# Reshaping a minibinder against ATP synthase subunit delta

Our target was the delta subunit of ATP synthase from an unclassified bacterium, possibly just one domain of the protein.

Target sequence: MKLEAYAKNHATALYEVSDKFDQQESLMNFMEDFAKVIKISPELRSFIQSKKVKNLEKSKLLYQSFKDNSNSIFIEYINTIDIDFNLKLFRKIFKHFSLIYSSRMDIINVTAYVADLANSNSDEIKSILGHKLKKSLKFKIIEDPALIGGIKVRIGNKFLDSTIKSQLSEMKQSLIESKRN

The site was mostly helical, with nonpolar side chains among charged and polar ones. Against it we had a 69-residue minibinder, which laid its first helix along the site and added contacts from its second.

Starting binder: MRTNAERAVYLAEFHINILKPYKEYLKKEMKKDGDDDEEDKEELEQLEKALKRAERELERAKKKARKSE

Predicted complex (target, then binder):
Amino acid sequence: MKLEAYAKNHATALYEVSDKFDQQESLMNFMEDFAKVIKISPELRSFIQSKKVKNLEKSKLLYQSFKDNSNSIFIEYINTIDIDFNLKLFRKIFKHFSLIYSSRMDIINVTAYVADLANSNSDEIKSILGHKLKKSLKFKIIEDPALIGGIKVRIGNKFLDSTIKSQLSEMKQSLIESKRN
Amino acid sequence: MRTNAERAVYLAEFHINILKPYKEYLKKEMKKDGDDDEEDKEELEQLEKALKRAERELERAKKKARKSE
Repeated sequence: MKLEAYAKNHATALYEVSDKFDQQESLMNFMEDFAKVIKISPELRSFIQSKKVKNLEKSKLLYQSFKDNSNSIFIEYINTIDIDFNLKLFRKIFKHFSLIYSSRMDIINVTAYVADLANSNSDEIKSILGHKLKKSLKFKIIEDPALIGGIKVRIGNKFLDSTIKSQLSEMKQSLIESKRN
Repeated sequence: MRTNAERAVYLAEFHINILKPYKEYLKKEMKKDGDDDEEDKEELEQLEKALKRAERELERAKKKARKSE
């Protein structure tokens, strides 16, 4: 198996494990910090490149260093692989994990419910929500005649369940301001 | 949310937290093999110099973080 394909498969697996434990952001931050220190420290690079320090010892040393603050998923990963952990492998894993992380953080599912689909501007609603959420949206709009005007929004699997009046007023005001602007 | 000064403190500590245990590991390995491996002695010397630099950088970062309060 080529090292690039190995690294891509392992970055995908690391992301899936981190997502299961809701640690994808902390793992991304740990890898970013690790990469920054590697860039400025020849001694850390020598540690990582050492063939004398086996993966088990690298994992132990990192665990001792970060047991209270470290992302244990990454540290335990080093001990599970069947090739030497080194800079080349780390950089490829970090590259692929970063791509997956950015892709997943940039797209969210949003469903908007409106009372009258024919008189609603779905493109405008999507644009306002995208700007407010700072995300690319996988957007649906569905008609719900039971609504008494206004918009009900679901983000992912959650409805906006904080004060319903406040959420509707804020959303309505945003749509009115965008229309007049 | 971390300020730039607080992040500099964190990164300096991150660096030291790896280098210190690695230094102790090398010391243990040198004792097992005796004291006649010149490559290990040179690596240990470079590591000690790097720790002194990293500790100075940590102190500079801490001073900046206190000043920004």

Every structure and binding outcome here came from prediction, and none was measured. Each variant was compared with the best design up to that point, the parent sequence, and swaps always refer to the binder.

## 1. Y10L

We began on the first helix, where Y10 rested against target D33. Modelling placed Y10L below the parent sequence, so the tyrosine stayed. The variant could not be positioned reliably on the target. Perhaps leucine, shorter and lacking a hydroxyl, made a poor neighbour for an exposed carboxylate.

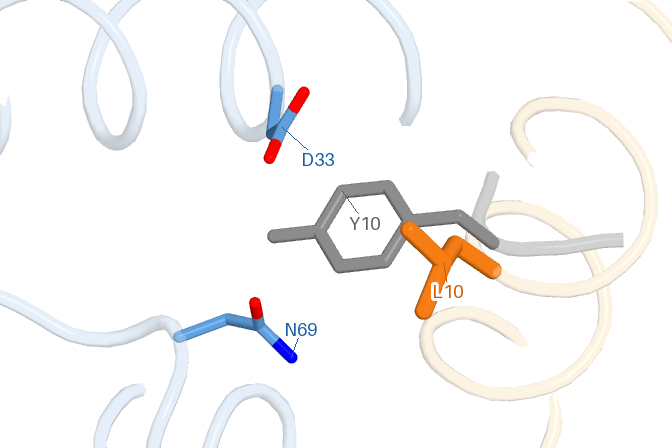
Y10L near target D33 and N69, with the old side chain in gray, the new one in orange and target residues in blue. Here and below, any dashes link polar atoms that lie close in one sampled model; the text follows the consensus of the predictions, so the two can differ.

## 2. F14M/Y25W

Binder F14 sat among target F30, D33, F34, V37 and F66, while Y25 lay against target V53, E57 and L61. In the F14M/Y25W variant, predicted recognition of the target improved, and both swaps were carried forward.

M14 kept the same neighbours, and W25 touched target K52, V53 and L61. Binder L11 also reached target V37, and L19 reached target L44. Flexible methionine may have settled better among the aromatic rings, or tryptophan may have covered more nonpolar surface. We could not separate the two.

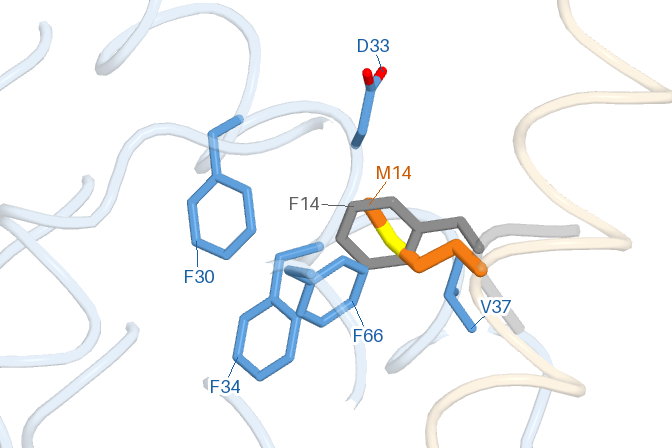
F14M among target F30, D33, F34, V37 and F66.

## 3. Y10W/E43R

Here Y10, beside target D33, changed along with the binder's own E43, which hydrogen-bonded to target S46. With Y10W/E43R, the parent sequence was roughly matched as a predicted binder, and neither swap was kept.

W10 touched target D33 and V37, while R43 found no lasting partner. The binder shifted, gaining a hydrogen bond from H15 to target E43 but losing the salt bridge from R7 to target D33. Gains and losses may have cancelled.

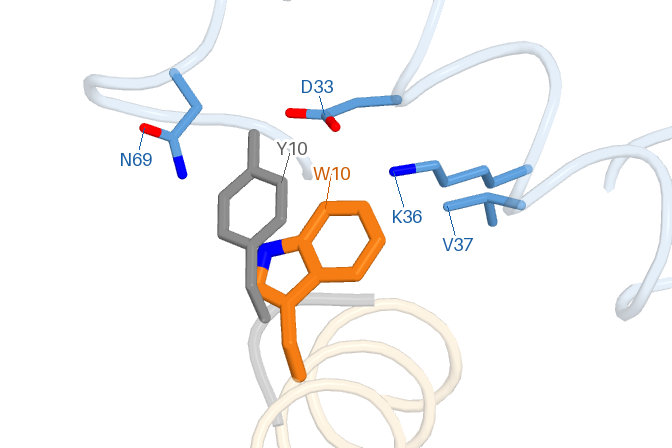
Y10W with target D33, K36, V37 and N69.

## 4. N17S

Binder N17 leaned on target S65 and shared a backbone hydrogen bond with it. Swapped into the parent sequence, N17S impaired predicted binding and was dropped. Serine preserved both interactions, so the contacts did not explain the decline.

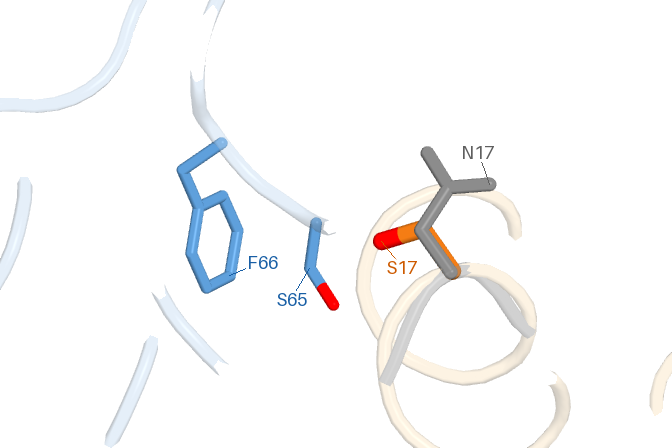
N17S beside target S65 and F66.

## 5. R7E

Now consider a charge reversal. Binder R7 formed a salt bridge with target D33 but also sat near the positive charge of target K36. Modelling placed R7E far above the parent sequence, and it became the new parent.

E7 paired with target K36, although it now lay near the like charge of target D33. Meanwhile, binder R2 took over the bridge to D33. The likely advantage was that both target charges now had an opposite partner.

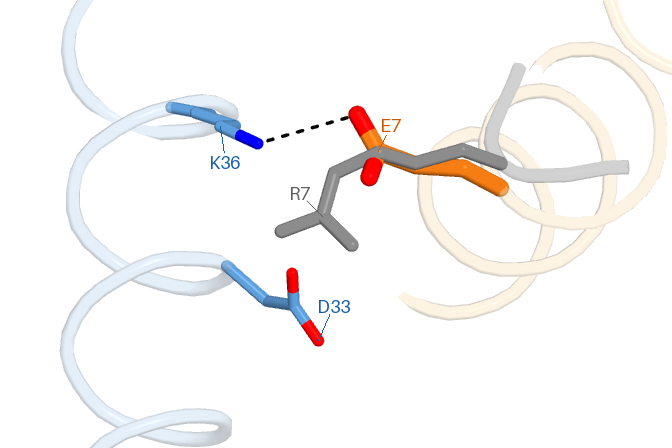
R7E with target D33 and K36.

## 6. I18H/R53K

Binder I18 nestled among target F34, L44, F47 and L62, and R53, on the second helix, bridged to target E43. In the I18H/R53K variant, predicted recognition was far poorer, and the parent sequence stood.

No dependable binding arrangement emerged. Lysine preserved the positive charge, so suspicion fell on burying histidine's polar nitrogens in an oily pocket, though that swap was not isolated.

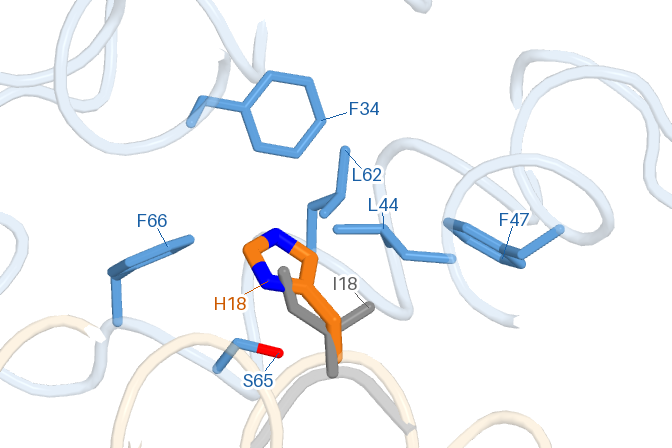
I18H, with the variant overlaid on the earlier design's pose, among target F34, L44, F47, L62, S65 and F66.

## 7. I18L/R53Y

The same positions changed again: I18 in its nonpolar pocket, and R53 opposite target E43. Against I18L/R53Y, the parent sequence was predicted to be much the better binder, and it was retained.

L18 touched target F34, L44, L62 and S65, but no longer F47. Y53 had no stable contact, and binder N17 lost its backbone hydrogen bond to target S65. Leucine's different branching, the missing salt bridge, or both could have been responsible.

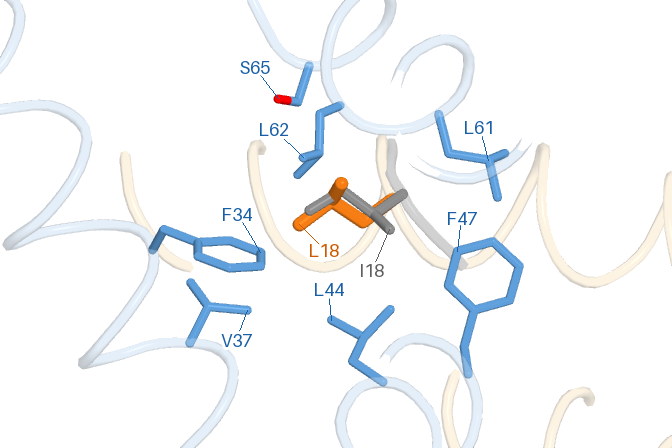
I18L among target F34, V37, L44, F47, L61, L62 and S65.

## 8. A50L

On the second helix, little A50 lay against target E43. Introducing A50L severely impaired predicted binding, so alanine remained.

Leucine still touched that glutamate, but the binder moved, and its L11 left target D33, K36 and V37 for I40. Probably the gap was too narrow for leucine, and making room disturbed the first helix.

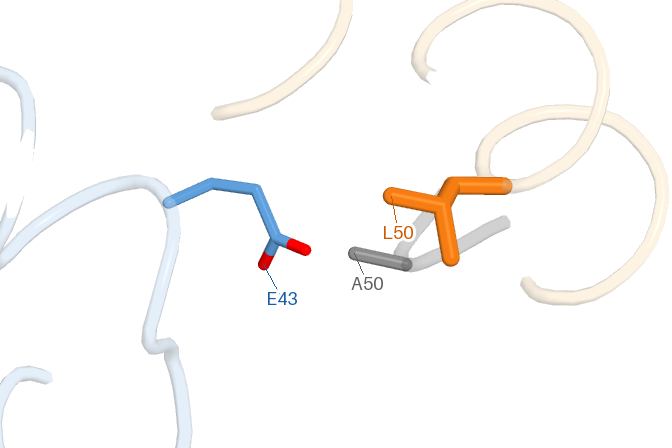
A50L against target E43.

## 9. N17G/A50T

This variant altered N17, with its backbone hydrogen bond to target S65, and A50, next to target E43. Modelling put N17G/A50T about level with the parent sequence, and it was not adopted.

G17 only grazed target L61, Q64 and S65. Binder T50 and Q46 hydrogen-bonded to target E43, while R53 lost its bridge there. A modest polar side chain apparently fitted at position 50, and the new bonds may have offset the losses.

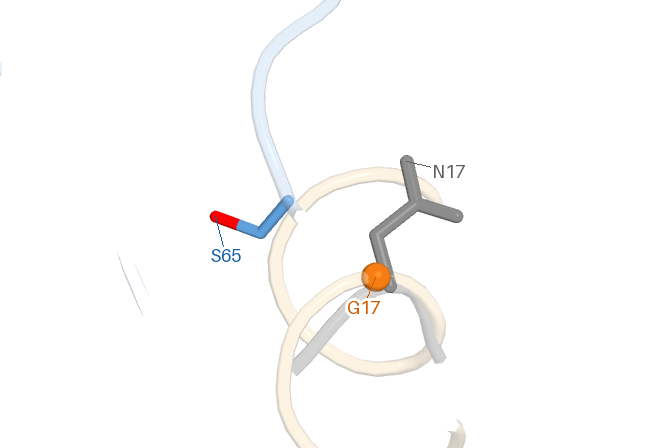
N17G beside target S65.

## 10. R2N/D40W

Both of these binder residues made salt bridges, R2 with target D33 and D40 with target K52. In the R2N/D40W variant, predicted recognition was much poorer, and both swaps were discarded.

N2 held no lasting contact, and W40 lay against the target lysine without balancing its charge. Losing either ion pair might have accounted for the drop.

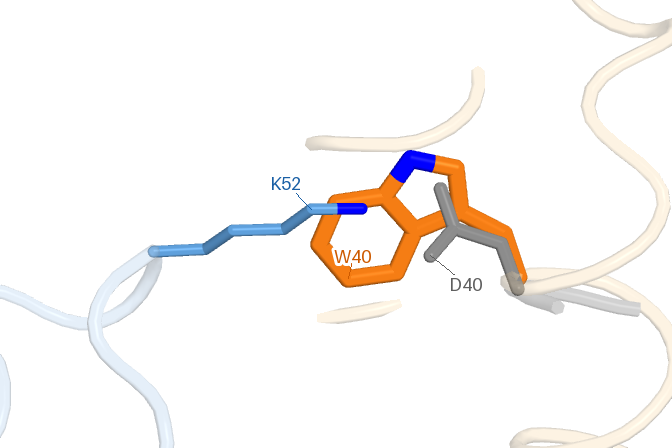
D40W beside target K52.

## 11. Y10L/E57K

Binder Y10 lay against target D33, whereas binder E57 had no regular partner on the target. Faced with Y10L/E57K, the parent sequence was by far the better predicted binder and stayed in place.

L10 made no sustained contact, and K57 merely brushed target I40. Since Y10L had also hurt alone, the lost ring was a plausible cause, though the lysine may have contributed.

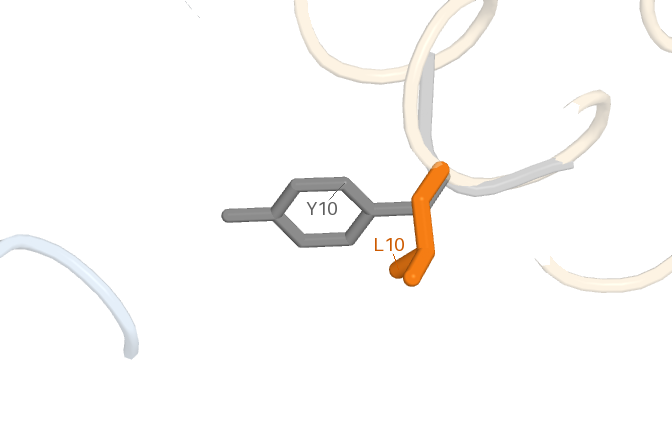
Y10L, with the old binder overlaid on the new pose and no target residue near enough to draw.

## 12. I18H/L19N

Binder I18 occupied the pocket around target L44 and F47, and its neighbour L19 touched target E43 and L44. Swapped in together, I18H/L19N sharply weakened predicted binding and were rejected.

As with the earlier histidine variant, the model found no trustworthy placement. Polar side chains here would probably have had to shed water without finding enough hydrogen-bond partners in return.

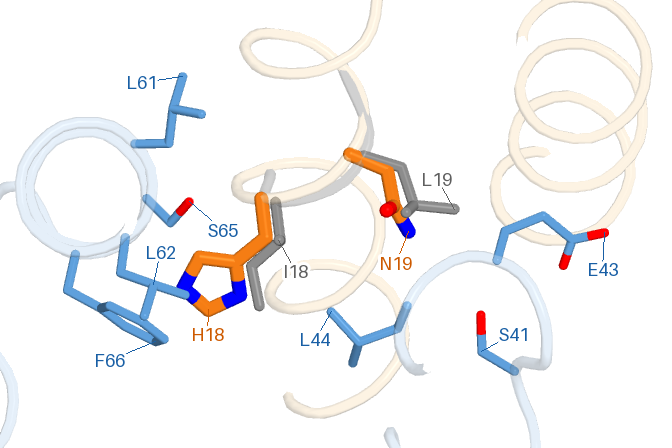
I18H/L19N, with the variant overlaid on the earlier design's pose, near target S41, E43, L44, L61, L62, S65 and F66.

## 13. R2L

In the binder's opening loop, R2 paired with target D33. Modelling placed R2L far below the parent sequence, so arginine was kept.

Leucine made no persistent contact. This single swap suggested that the charge pair mattered despite sitting in a loop, perhaps because it also offset the repulsion between binder E7 and target D33.

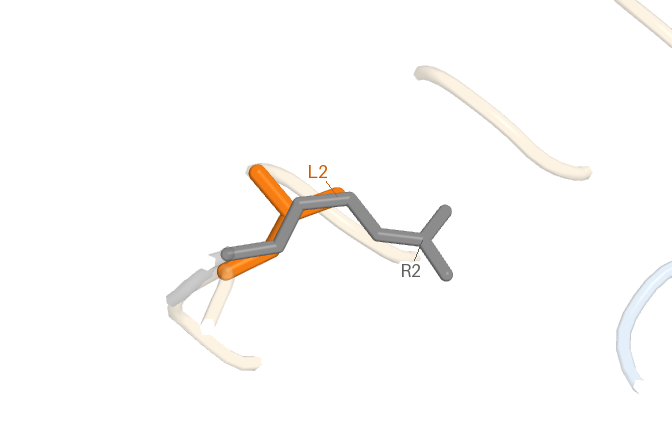
R2L, with the old binder overlaid on the new pose and no target residue close enough to show.

## 14. L19F/Y22F

Binder L19 touched target E43 and L44, and Y22 touched target F47 and V53. In the L19F/Y22F variant, predicted recognition was about equal to that of the parent sequence, which we retained.

Both phenylalanines met target E43, and F22 stayed against target F47. The binder shifted, so that Y10 hydrogen-bonded to target D33 while R2 lost its bridge there. The rings seemed tolerable, with the rearrangement perhaps compensating for what was lost.

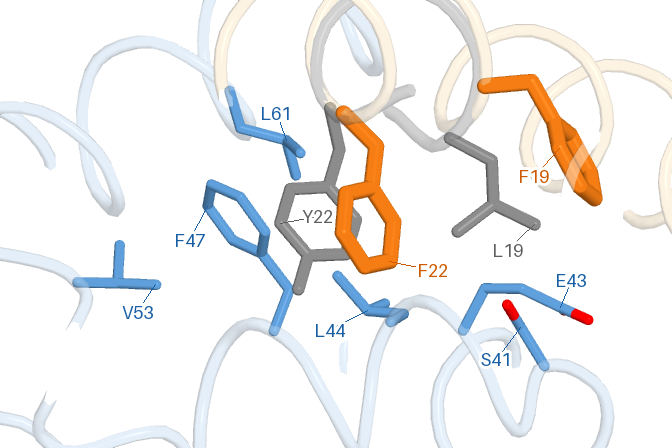
L19F/Y22F with target S41, E43, L44, F47, V53 and L61.

## 15. E7S

Binder E7 bridged to target K36 while sitting near the like-charged target D33. Compared with E7S, the parent sequence was predicted to bind far better, and glutamate stayed.

Serine had no consistent contact. It removed the repulsion along with the attraction, so the bridge to target K36 apparently outweighed the cost of the neighbouring aspartate.

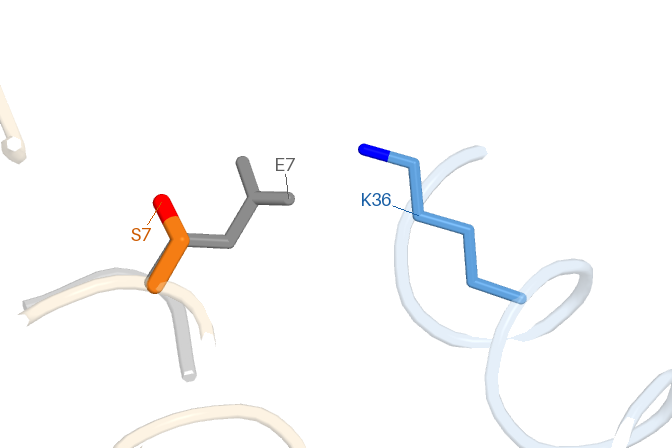
E7S near target K36.

## 16. H15E/I18F

Binder H15 touched target V37 and hydrogen-bonded to target S41, while I18 sat among target F34, L44, F47 and L62. Swapped into the parent sequence, H15E/I18F boosted predicted binding, and both were carried forward.

E15 preserved the bond to target S41, though it came near the like charge of target E43. F18 contacted target E43, L44, F47, L61 and F66. A large nonpolar ring may have suited this partly aromatic pocket, but neither swap was tested alone.

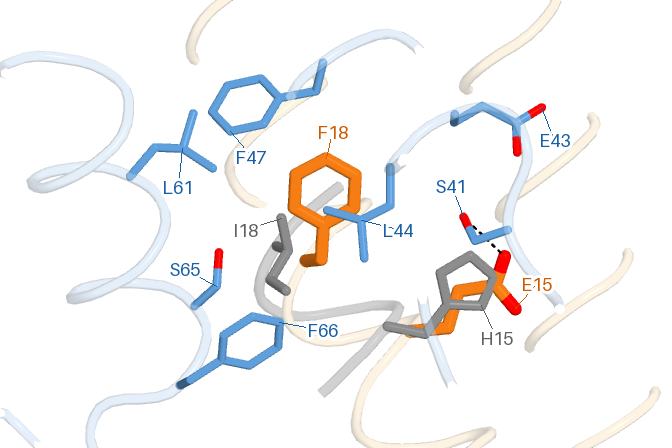
H15E/I18F with target S41, E43, L44, F47, L61, S65 and F66.

## 17. N17L/L19A

Binder N17 held its backbone hydrogen bond to target S65, and L19 lay against target E43. Modelling placed N17L/L19A far below the parent sequence, and it was set aside.

The complex could not be modelled with confidence. Leucine may have been awkward beside the target serine, or alanine may have left a gap, but we had no contacts to settle it.

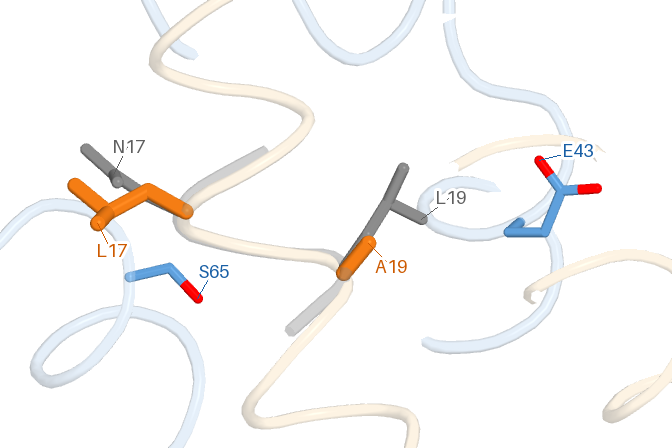
N17L/L19A near target E43 and S65.

## What the target wanted from a binder

The best design overall carried R7E, F14M, H15E, I18F and Y25W. It was predicted to bind far better than the start, with a confidently modelled interface.

Final binder: MRTNAEEAVYLAEMEINFLKPYKEWLKKEMKKDGDDDEEDKEELEQLEKALKRAERELERAKKKARKSE

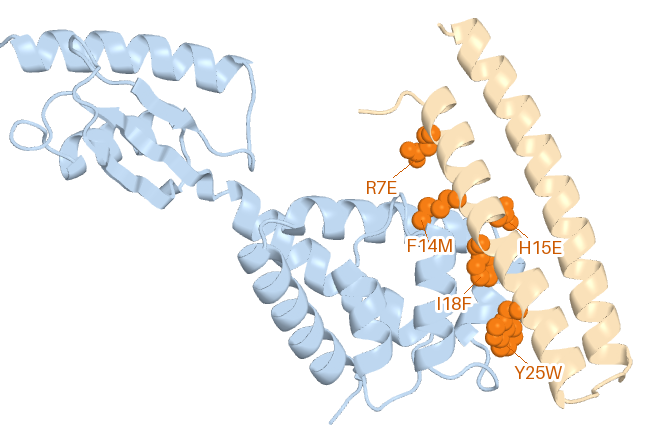
The final complex, with the target in pale blue, the binder in pale orange and side chains that differ from the start as orange spheres.

The predictions favored a nonpolar face on the binder's first helix: M14 against target F30, V37 and F66, F18 against target L44, F47, L61 and F66, and Y22 and W25 over the patch formed by target F47, V53 and L61. The swaps at 14, 18 and 25 all arrived in pairs, so their individual worth remained uncertain.

Around that face, the clearest evidence supported matched charges, with binder R2 opposite target D33 and binder E7 opposite target K36. The favored design also kept an aromatic ring at position 10, a hydrogen-bonding side chain at 15 for target S41, and asparagine at 17 beside target S65. Facing target E43, it had leucine at 19, a small residue at 50 and arginine at 53.

The predictions argued against neutralizing position 2 or 7, putting leucine at 10 or 50, and placing serine at 17. Histidine at 18 also looked unwelcome, although it was only ever tried alongside another swap.